A binder for this site on an archaeal Archease domain-containing protein has to cover a chemically mixed surface. Nonpolar side chains on the target's strands lie among charged and hydroxyl groups, flanked by helices and by a loop with exposed backbone. Burying the nonpolar parts is favorable, but polar groups buried with them need partners to replace the water they lose.

Target sequence: MSHWIWPTTADLGLRAMAPNVERLFADAGLGLLAAMDVQGTTSSKVQHGQWNVNLDAVAGRVDLDVLLLAWLDEVLYQAQAKSRWMLSAEVKITQQDDHSSVSAMVSYVDGGGMNRGVEVKAVSSHGLVLKHLDAGESLPGRGDAMPTLVGPAWYADVLLDV

Starting design, a 79-residue minibinder: MKKLELISGYYQPILENVSVVHLQLKDGDDILFAEVLKVGDKINIAFWRPGEEPVYEEFPLEEDYEIVKKIVEIVKKLQ

Computed backbone of the complex, before any changes:
């Protein structure tokens, strides 16, 4: 499990990798926040909460990549609008015929005193990838510091509008 | 209690006084996750099995040996 950032012409890229989809959602959220390159200190105590995302399908099941985007929008919202800086998350995903949800038990600190090196405006649906690598499969790295991923693993590539 | 194995760890520095270690553990065939949060002079541990609610513990950062004992105690509570 981990995450990596790479530069693009107008955006940043985020790749996350995890042993399962629920951990992938957690690691992608942590990677989104890491892309902002925050600095400073906090005197905040660790707080705990439950963050939820609910999507209803218009036709058929909501795809996991759409649900991932909605989860990342929630993480961004919590950081920007609520000053809740996520440090860890246990993610539970529920998918039913016409409804999909994320329920995350998160640990966070107050982000009000943090200085952001990069402002993330939005999480883009463009170029969004969520896939499984089987054992023996590999995925070449992007950019200067991203290693080759070797399955079995789940991964996601997400573009961030900065 | 089953034998715990460390599968992987990932260190994430966030601020001068905030960092997290993300741990993937194995207990037989079960995958477990633990996150060790250092915030100032406090340690918070979040520990869970997939599909279960996390167990949270907080204690002062005094000695690394006590942290190991606390992790073992948390694992015992999940049995």
């Amino acid at each position: 499990m981990s995450h990596w950032i790479w530069p693009t012409t107008a955006d940043l890229g985020l790749r996350a990798m995890a042993p399962n989809v629920e951990r992938l959602f957690a690691d992608a959220g942590l990677g989104l926040l890491a892309a902002m390159d925050v600095q400073g200190t906090t005197s905040s105590k660790v707080q705990h909460g439950q963050w939820n995302v609910n999507l209803d399908a218009v036709a058929g099941r909501v795809d996991l990549d759409v649900l991932l985007l909605a989860w990342l929008d929630e993480v961004l919202y919590q950081a920007q609008a609520k000053s809740r800086w996520m440090l860890s998350a246990e993610v539970k995903i529920t998918q039913q015929d016409d409804h999909s949800s994320v329920s995350a038990m998160v640990s966070y600190v107050d982000g009000g005193g943090m200085n952001r090196g990069v402002e993330v405006k939005a999480v883009s649906s463009h170029g969004l990838v969520l896939k499984h690598l089987d054992a023996g499969e590999s995925l070449p790295g992007r950019g200067d510091a991203m290693p080759t991923l070797v399955g079995p693993a789940w991964y996601a590539d997400v573009l961030l509008d900065v | 209690m089953k034998k715990l194995e460390l599968i992987s760890g990932y260190y994430q520095p966030i601020l001068e006084n905030v960092s997290v270690v993300h741990l993937q553990l194995k207990d037989g065939d079960d995958i477990l996750f633990a996150e060790v949060l250092k915030v100032g002079d406090k340690i918070n541990i979040a520990f869970w099995r997939p599909g279960e609610e996390p167990v949270y513990e907080e204690f002062p950062l005094e000695e690394d040996y006590e942290i190991v004992k606390k992790i073992v105690e948390i694992v015992k509570k999940l049995q």

Nothing here is measured: all structures and outcomes are computed predictions. Each variant is compared with the parent sequence, the best design up to that point. Edited residues always belong to the binder.

The variant with isoleucine in place of Gln12 and arginine in place of Glu52 is predicted to be strongly affinity-lowering. Gln12 only grazes target His3, Leu30 and Ala34, and isoleucine gains no firm packing there. Arg52 loses the glutamate's faint contact with target Lys92, plausibly through charge repulsion. Binder Tyr10 also slips off target His3, and binder Phe33 off Pro19 and Arg23.

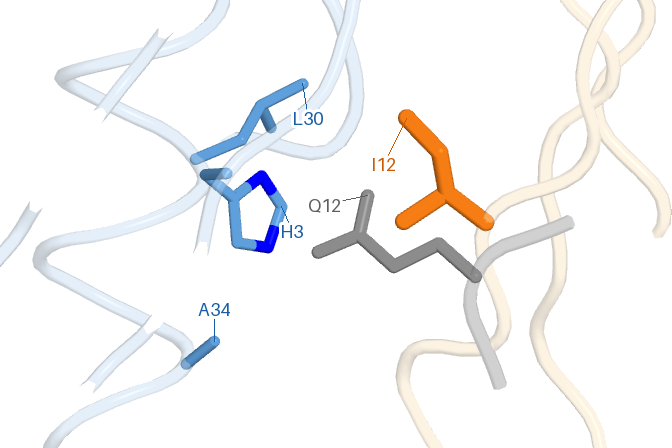
Isoleucine in place of Gln12 near target His3, Leu30 and Ala34, with the old side chain gray, the new one orange and target residues blue. Throughout, dashed lines are the polar contacts of just the one model drawn; only those that persist from model to model count as bonds in the text.

With glutamine in place of Glu16 and proline in place of Ala46, predicted recognition of the target is poorer. Gln16 preserves the backbone hydrogen bond to target Gly40 and the packing against Thr41. Pro46 merely brushes target Ser88 and Ser107, and it removes a backbone NH from a strand. That may disturb the sheet, since binder Trp48 leaves target Ala89 and binder Gly51 loses its hydrogen bond to Lys92.

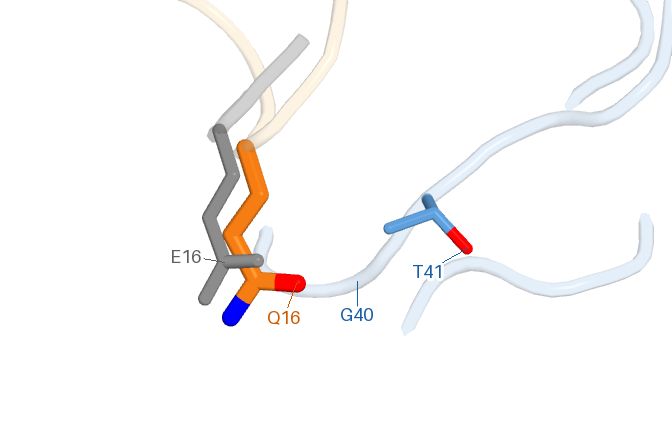
Glutamine in place of Glu16, with target Gly40 and Thr41.

A variant carrying aspartate in place of Gly51, asparagine in place of Glu52 and leucine in place of Tyr56 is expected to lose much of its affinity. No reliable complex emerges, so only the old contacts offer clues. Gly51 hydrogen-bonds through its backbone to target Lys92, and Tyr56 rests against target His48. A less flexible loop or the missing aromatic ring could each be responsible.

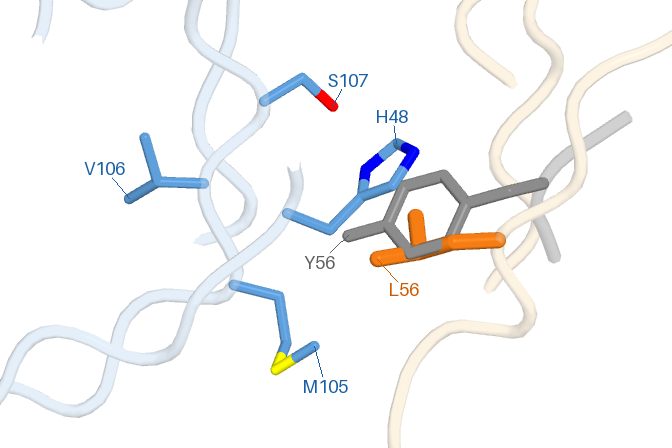
Leucine in place of Tyr56, with target His48, Met105, Val106 and Ser107.

With tyrosine in place of His22 and isoleucine in place of Leu37, the binder appears in the model to bind more tightly. Tyr22 packs against target Arg23, where histidine made a hydrogen bond. Ile37 keeps target Val46 but gives up Leu87, which binder Ile14 and Val20 now cover. The larger ring and a β-branched residue suited to a strand may both help. This variant becomes the parent sequence.

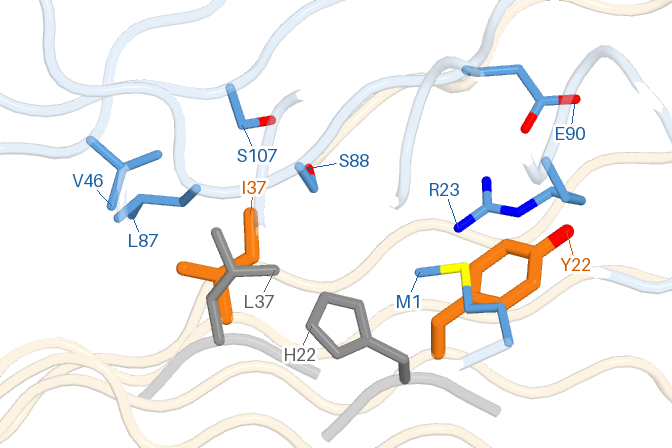
Isoleucine in place of Leu37 and tyrosine in place of His22, with target Met1, Arg23, Val46, Leu87, Ser88, Glu90 and Ser107.

Putting tryptophan in place of Asn44, asparagine in place of Trp48 and alanine in place of Pro54 is predicted to make the binder bind far worse. The model cannot place it with confidence. In the parent sequence, Trp48 and Pro54 both lie against target Glu90, with Pro54 also covering Met105, so shrinking them probably strips that patch. Tryptophan may also be too bulky beside target Val46.

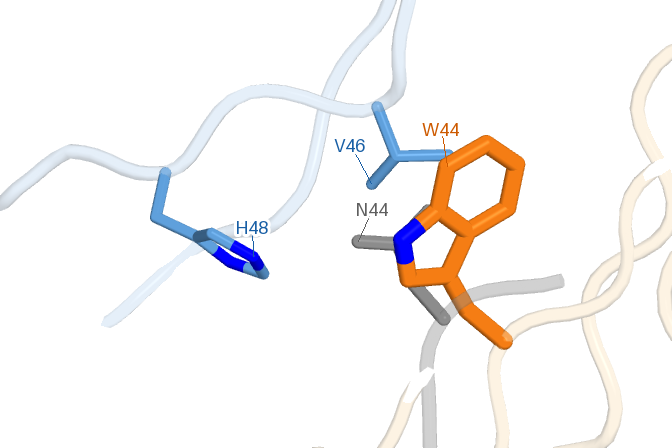
Tryptophan in place of Asn44, with target Val46 and His48.

The computed effect on binding of glycine in place of Glu35, serine in place of Glu53 and arginine in place of Tyr56 is a large reduction. Gly35 has no side chain to hydrogen-bond with target Ser88, and Ser53 no longer reaches Met105. Arg56 still packs against target His48 and adds a hydrogen bond to it, but the variant suffers regardless. Glycine may also weaken the binder's strand.

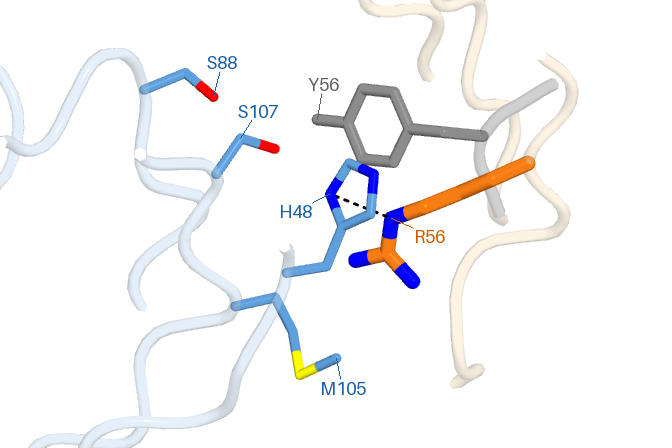
Arginine in place of Tyr56, with target His48, Ser88, Met105 and Ser107.

The variant with phenylalanine in place of Tyr10, threonine in place of Asn44 and tyrosine in place of Trp48 is predicted to be affinity-lowering. The ring at position 10 moves from target Met1 to His3, and Thr44 only skims Val46 and His48. Tyr48 stays against target Glu90 and hydrogen-bonds to Arg23. Binder Ile14 and Val20 both withdraw from target Leu87, and that lost nonpolar cover may outweigh the new bond.

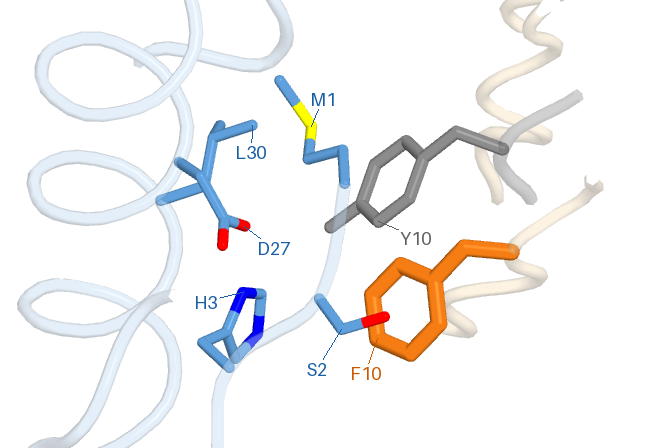
Phenylalanine in place of Tyr10, with target Met1, Ser2, His3, Asp27 and Leu30.

With leucine in place of Ile37 and leucine in place of Tyr56, predicted recognition is far poorer, and no dependable binding arrangement is found. Leucine at 37 already sat against target Val46 in the starting design. Suspicion therefore falls more on position 56, where leucine has now twice accompanied an unresolved complex and cannot offer target His48 a flat aromatic face.

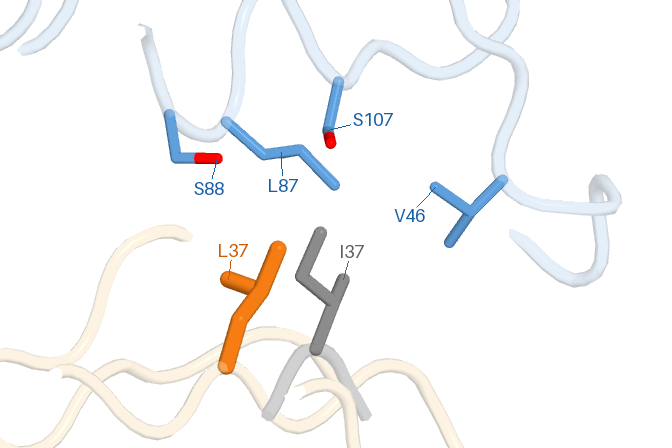
Leucine in place of Ile37, with target Val46, Leu87, Ser88 and Ser107.

A variant with aspartate in place of Glu16 and aspartate in place of Asn44 is expected to lose affinity. The shorter Asp16 keeps the backbone bond to target Gly40 but stops packing against Thr41. Asp44 stays on target Val46 and gains a hydrogen bond to His48, yet binder Val39 leaves Val46. A charge beside this nonpolar spot may cost more in lost hydration than the bond repays.

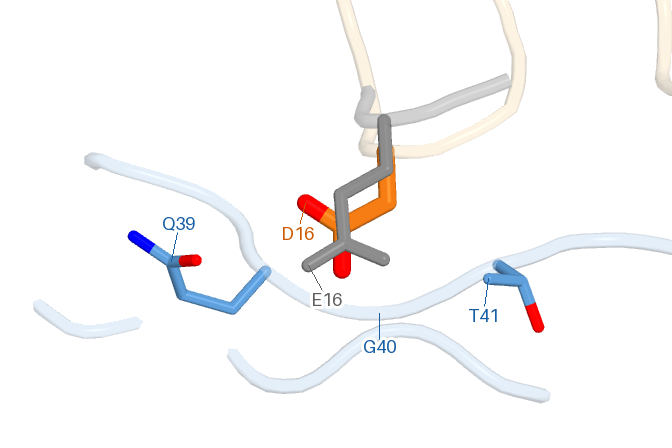
Aspartate in place of Glu16, with target Gln39, Gly40 and Thr41.

With proline in place of Glu16 and tyrosine in place of Glu58, the modelled binder appears to bind much less tightly. Pro16 still touches target Thr41, but the backbone hydrogen bond to Gly40 disappears, consistent with proline's lack of an NH. Neighboring binder Leu15 loses Gly40 too. Tyr58 forfeits the glutamate's salt bridge to target Lys45 and finds no lasting contact in return.

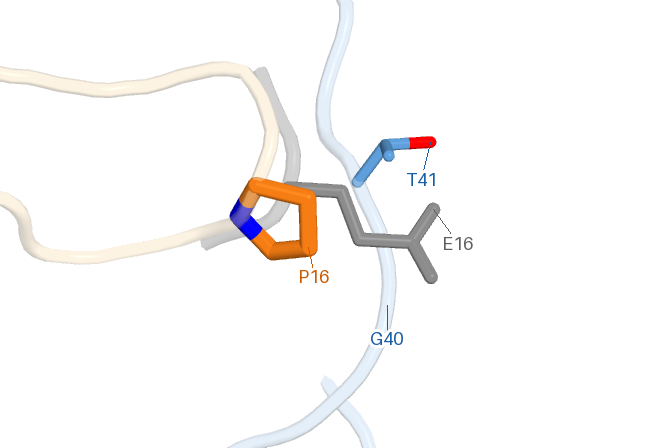
Proline in place of Glu16, with target Gly40 and Thr41.

Aspartate in place of Leu15, together with isoleucine in place of Trp48, is predicted to make binding far worse. The complex is too uncertain to read. In the parent sequence, Leu15 nestles against the target loop from Val38 to Thr42 and against Met114, a sheltered setting likely to penalize a carboxylate. Isoleucine also removes the broad ring lying on target Glu90.

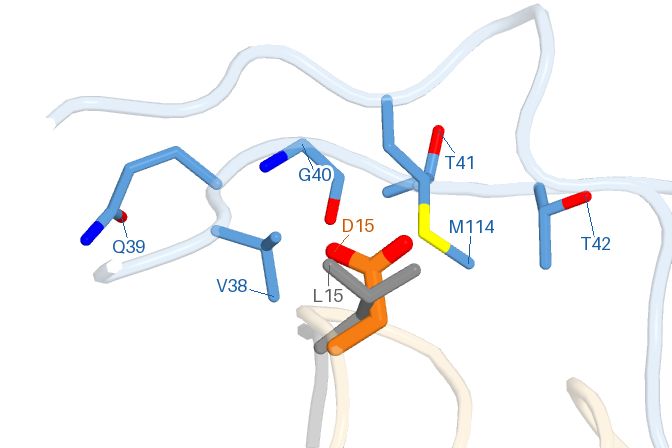
Aspartate in place of Leu15, with the variant overlaid on the parent sequence's pose beside target Val38, Gln39, Gly40, Thr41, Thr42 and Met114.

The predicted effect of proline in place of Tyr10, aspartate in place of Gln12 and threonine in place of Pro54 is a large reduction in binding. Again no trustworthy placement results. The edits remove the ring that meets target Met1 and the proline that meets Glu90 and Met105. Proline and aspartate are also poor strand formers, so the binder's first strand may be compromised.

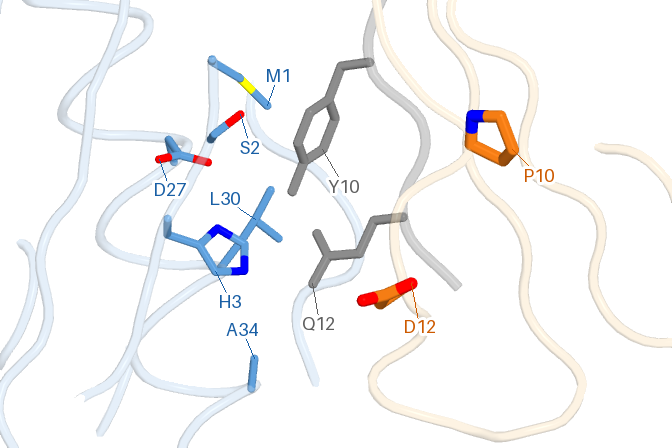
Proline in place of Tyr10 and aspartate in place of Gln12, overlaid on the parent sequence's pose beside target Met1, Ser2, His3, Asp27, Leu30 and Ala34.

The variant with aspartate in place of Glu35, glutamate in place of Pro50 and isoleucine in place of Val75 is predicted to be affinity-enhancing. Asp35 keeps the hydrogen bond to target Ser88, packs against it and forms a salt bridge with Arg23, suggesting that the shorter acid fits well between them. Glu50 hydrogen-bonds to target Asn20, where proline had no steady partner. Position 75, in the binder's helix, stays off the interface. All three edits pass into the parent sequence.

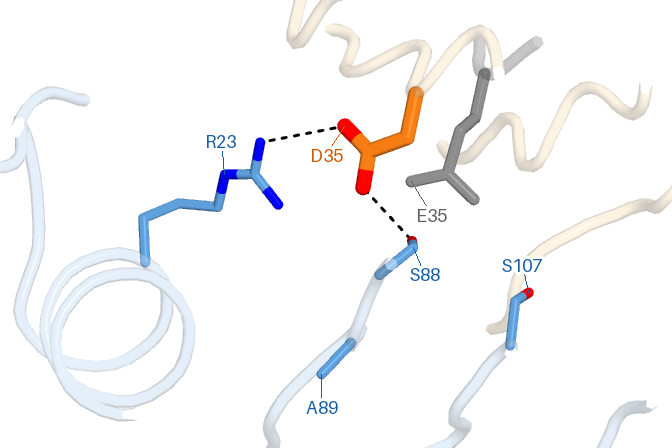
Aspartate in place of Glu35, with target Arg23, Ser88, Ala89 and Ser107.

With threonine in place of Val21, aspartate in place of Gln24 and threonine in place of Asn44, predicted recognition is better. Gln24 hardly reaches target Pro19, whereas Asp24 packs against it, hydrogen-bonds to the Met1 backbone and forms another salt bridge with Arg23. Position 21 has no steady contact before or after, and Thr44 loosens the packing on target Val46. Asp24 is the most visible explanation, though it is not isolated. All three edits are carried forward.

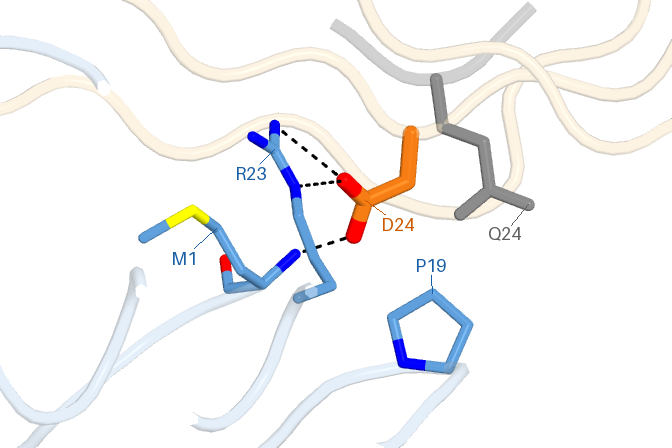
Aspartate in place of Gln24, with target Met1, Pro19 and Arg23.

A variant with glutamate in place of Lys42 and threonine in place of Ile67 is expected to lose affinity. Glu42 gains a salt bridge to target Lys45, where lysine had no steady contact, and position 67 stays clear of the target. The contacts do not explain the loss, although a polar threonine might destabilize the binder's helix.

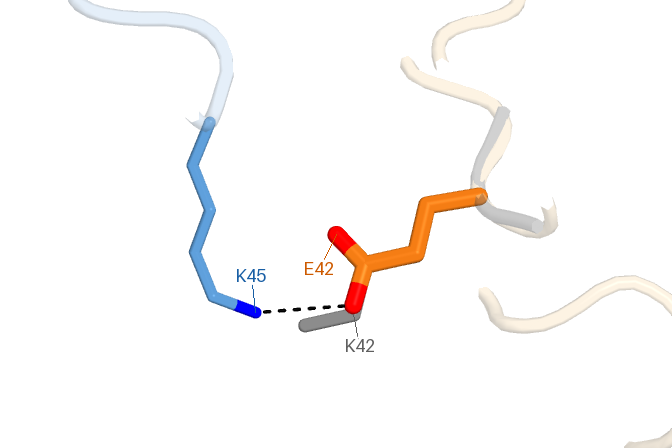
Glutamate in place of Lys42, with target Lys45.

With histidine in place of Tyr22, glutamine in place of Asp24 and leucine in place of Ile37, the modelled binder appears to bind about as tightly. These edits restore starting residues. His22 keeps target Met1 but loses Leu30 and the hydrogen bond to the Leu87 backbone, and Gln24 gives up the aspartate's polar bonds. Leu37 adds target Val46 to its packing on Leu87 and Ser88, which may compensate. The parent sequence stands, but Tyr22, Asp24 and Ile37 look replaceable as a set.

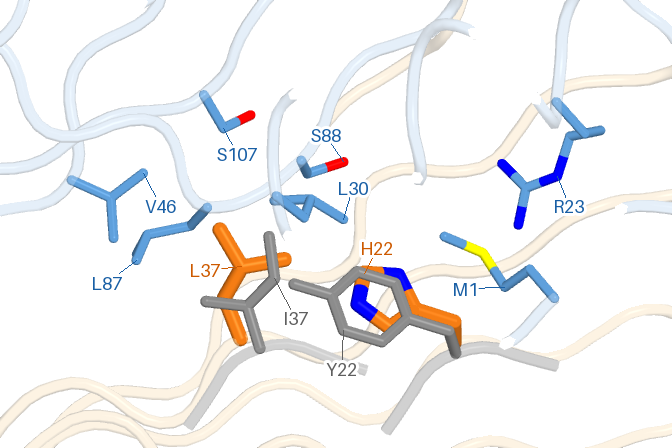
Leucine in place of Ile37 and histidine in place of Tyr22, with target Met1, Arg23, Leu30, Val46, Leu87, Ser88 and Ser107.

The best design carries Thr21, Tyr22, Asp24, Asp35, Ile37, Thr44, Glu50 and Ile75. It is predicted to bind far better than the starting design, with a confidently modelled interface.

Final sequence: MKKLELISGYYQPILENVSVTYLDLKDGDDILFADVIKVGDKITIAFWREGEEPVYEEFPLEEDYEIVKKIVEIIKKLQ

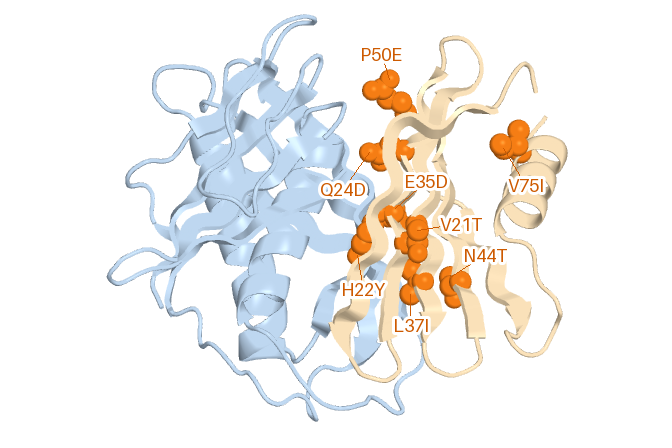
The whole final complex, with the target pale blue, the binder pale orange and side chains that differ from the start as orange spheres.

The predictions favor a nonpolar side chain at binder position 15 against the target's Val38 to Thr42 loop, with a backbone at 16 free to bond to Gly40. They favor aliphatic residues at 18, 20, 37 and 39 over target Leu87, Val46 and Val109. Around target Arg23 they favor short acids, with Asp35 also engaging Ser88 and Asp24 more dispensable, while Glu50 reaches target Asn20. Rings complete the interface: binder Tyr10 and Tyr22 near target Met1, Trp48 and Pro54 on Glu90, and Tyr56 against His48.

Because edits always come in groups, each preference is an inference. The predictions argue against proline or glycine within the binder's strands, proline at 16, a charge at 15, and trading away the rings at 48, 54 and 56. An added hydrogen bond or salt bridge does not by itself ensure better predicted binding.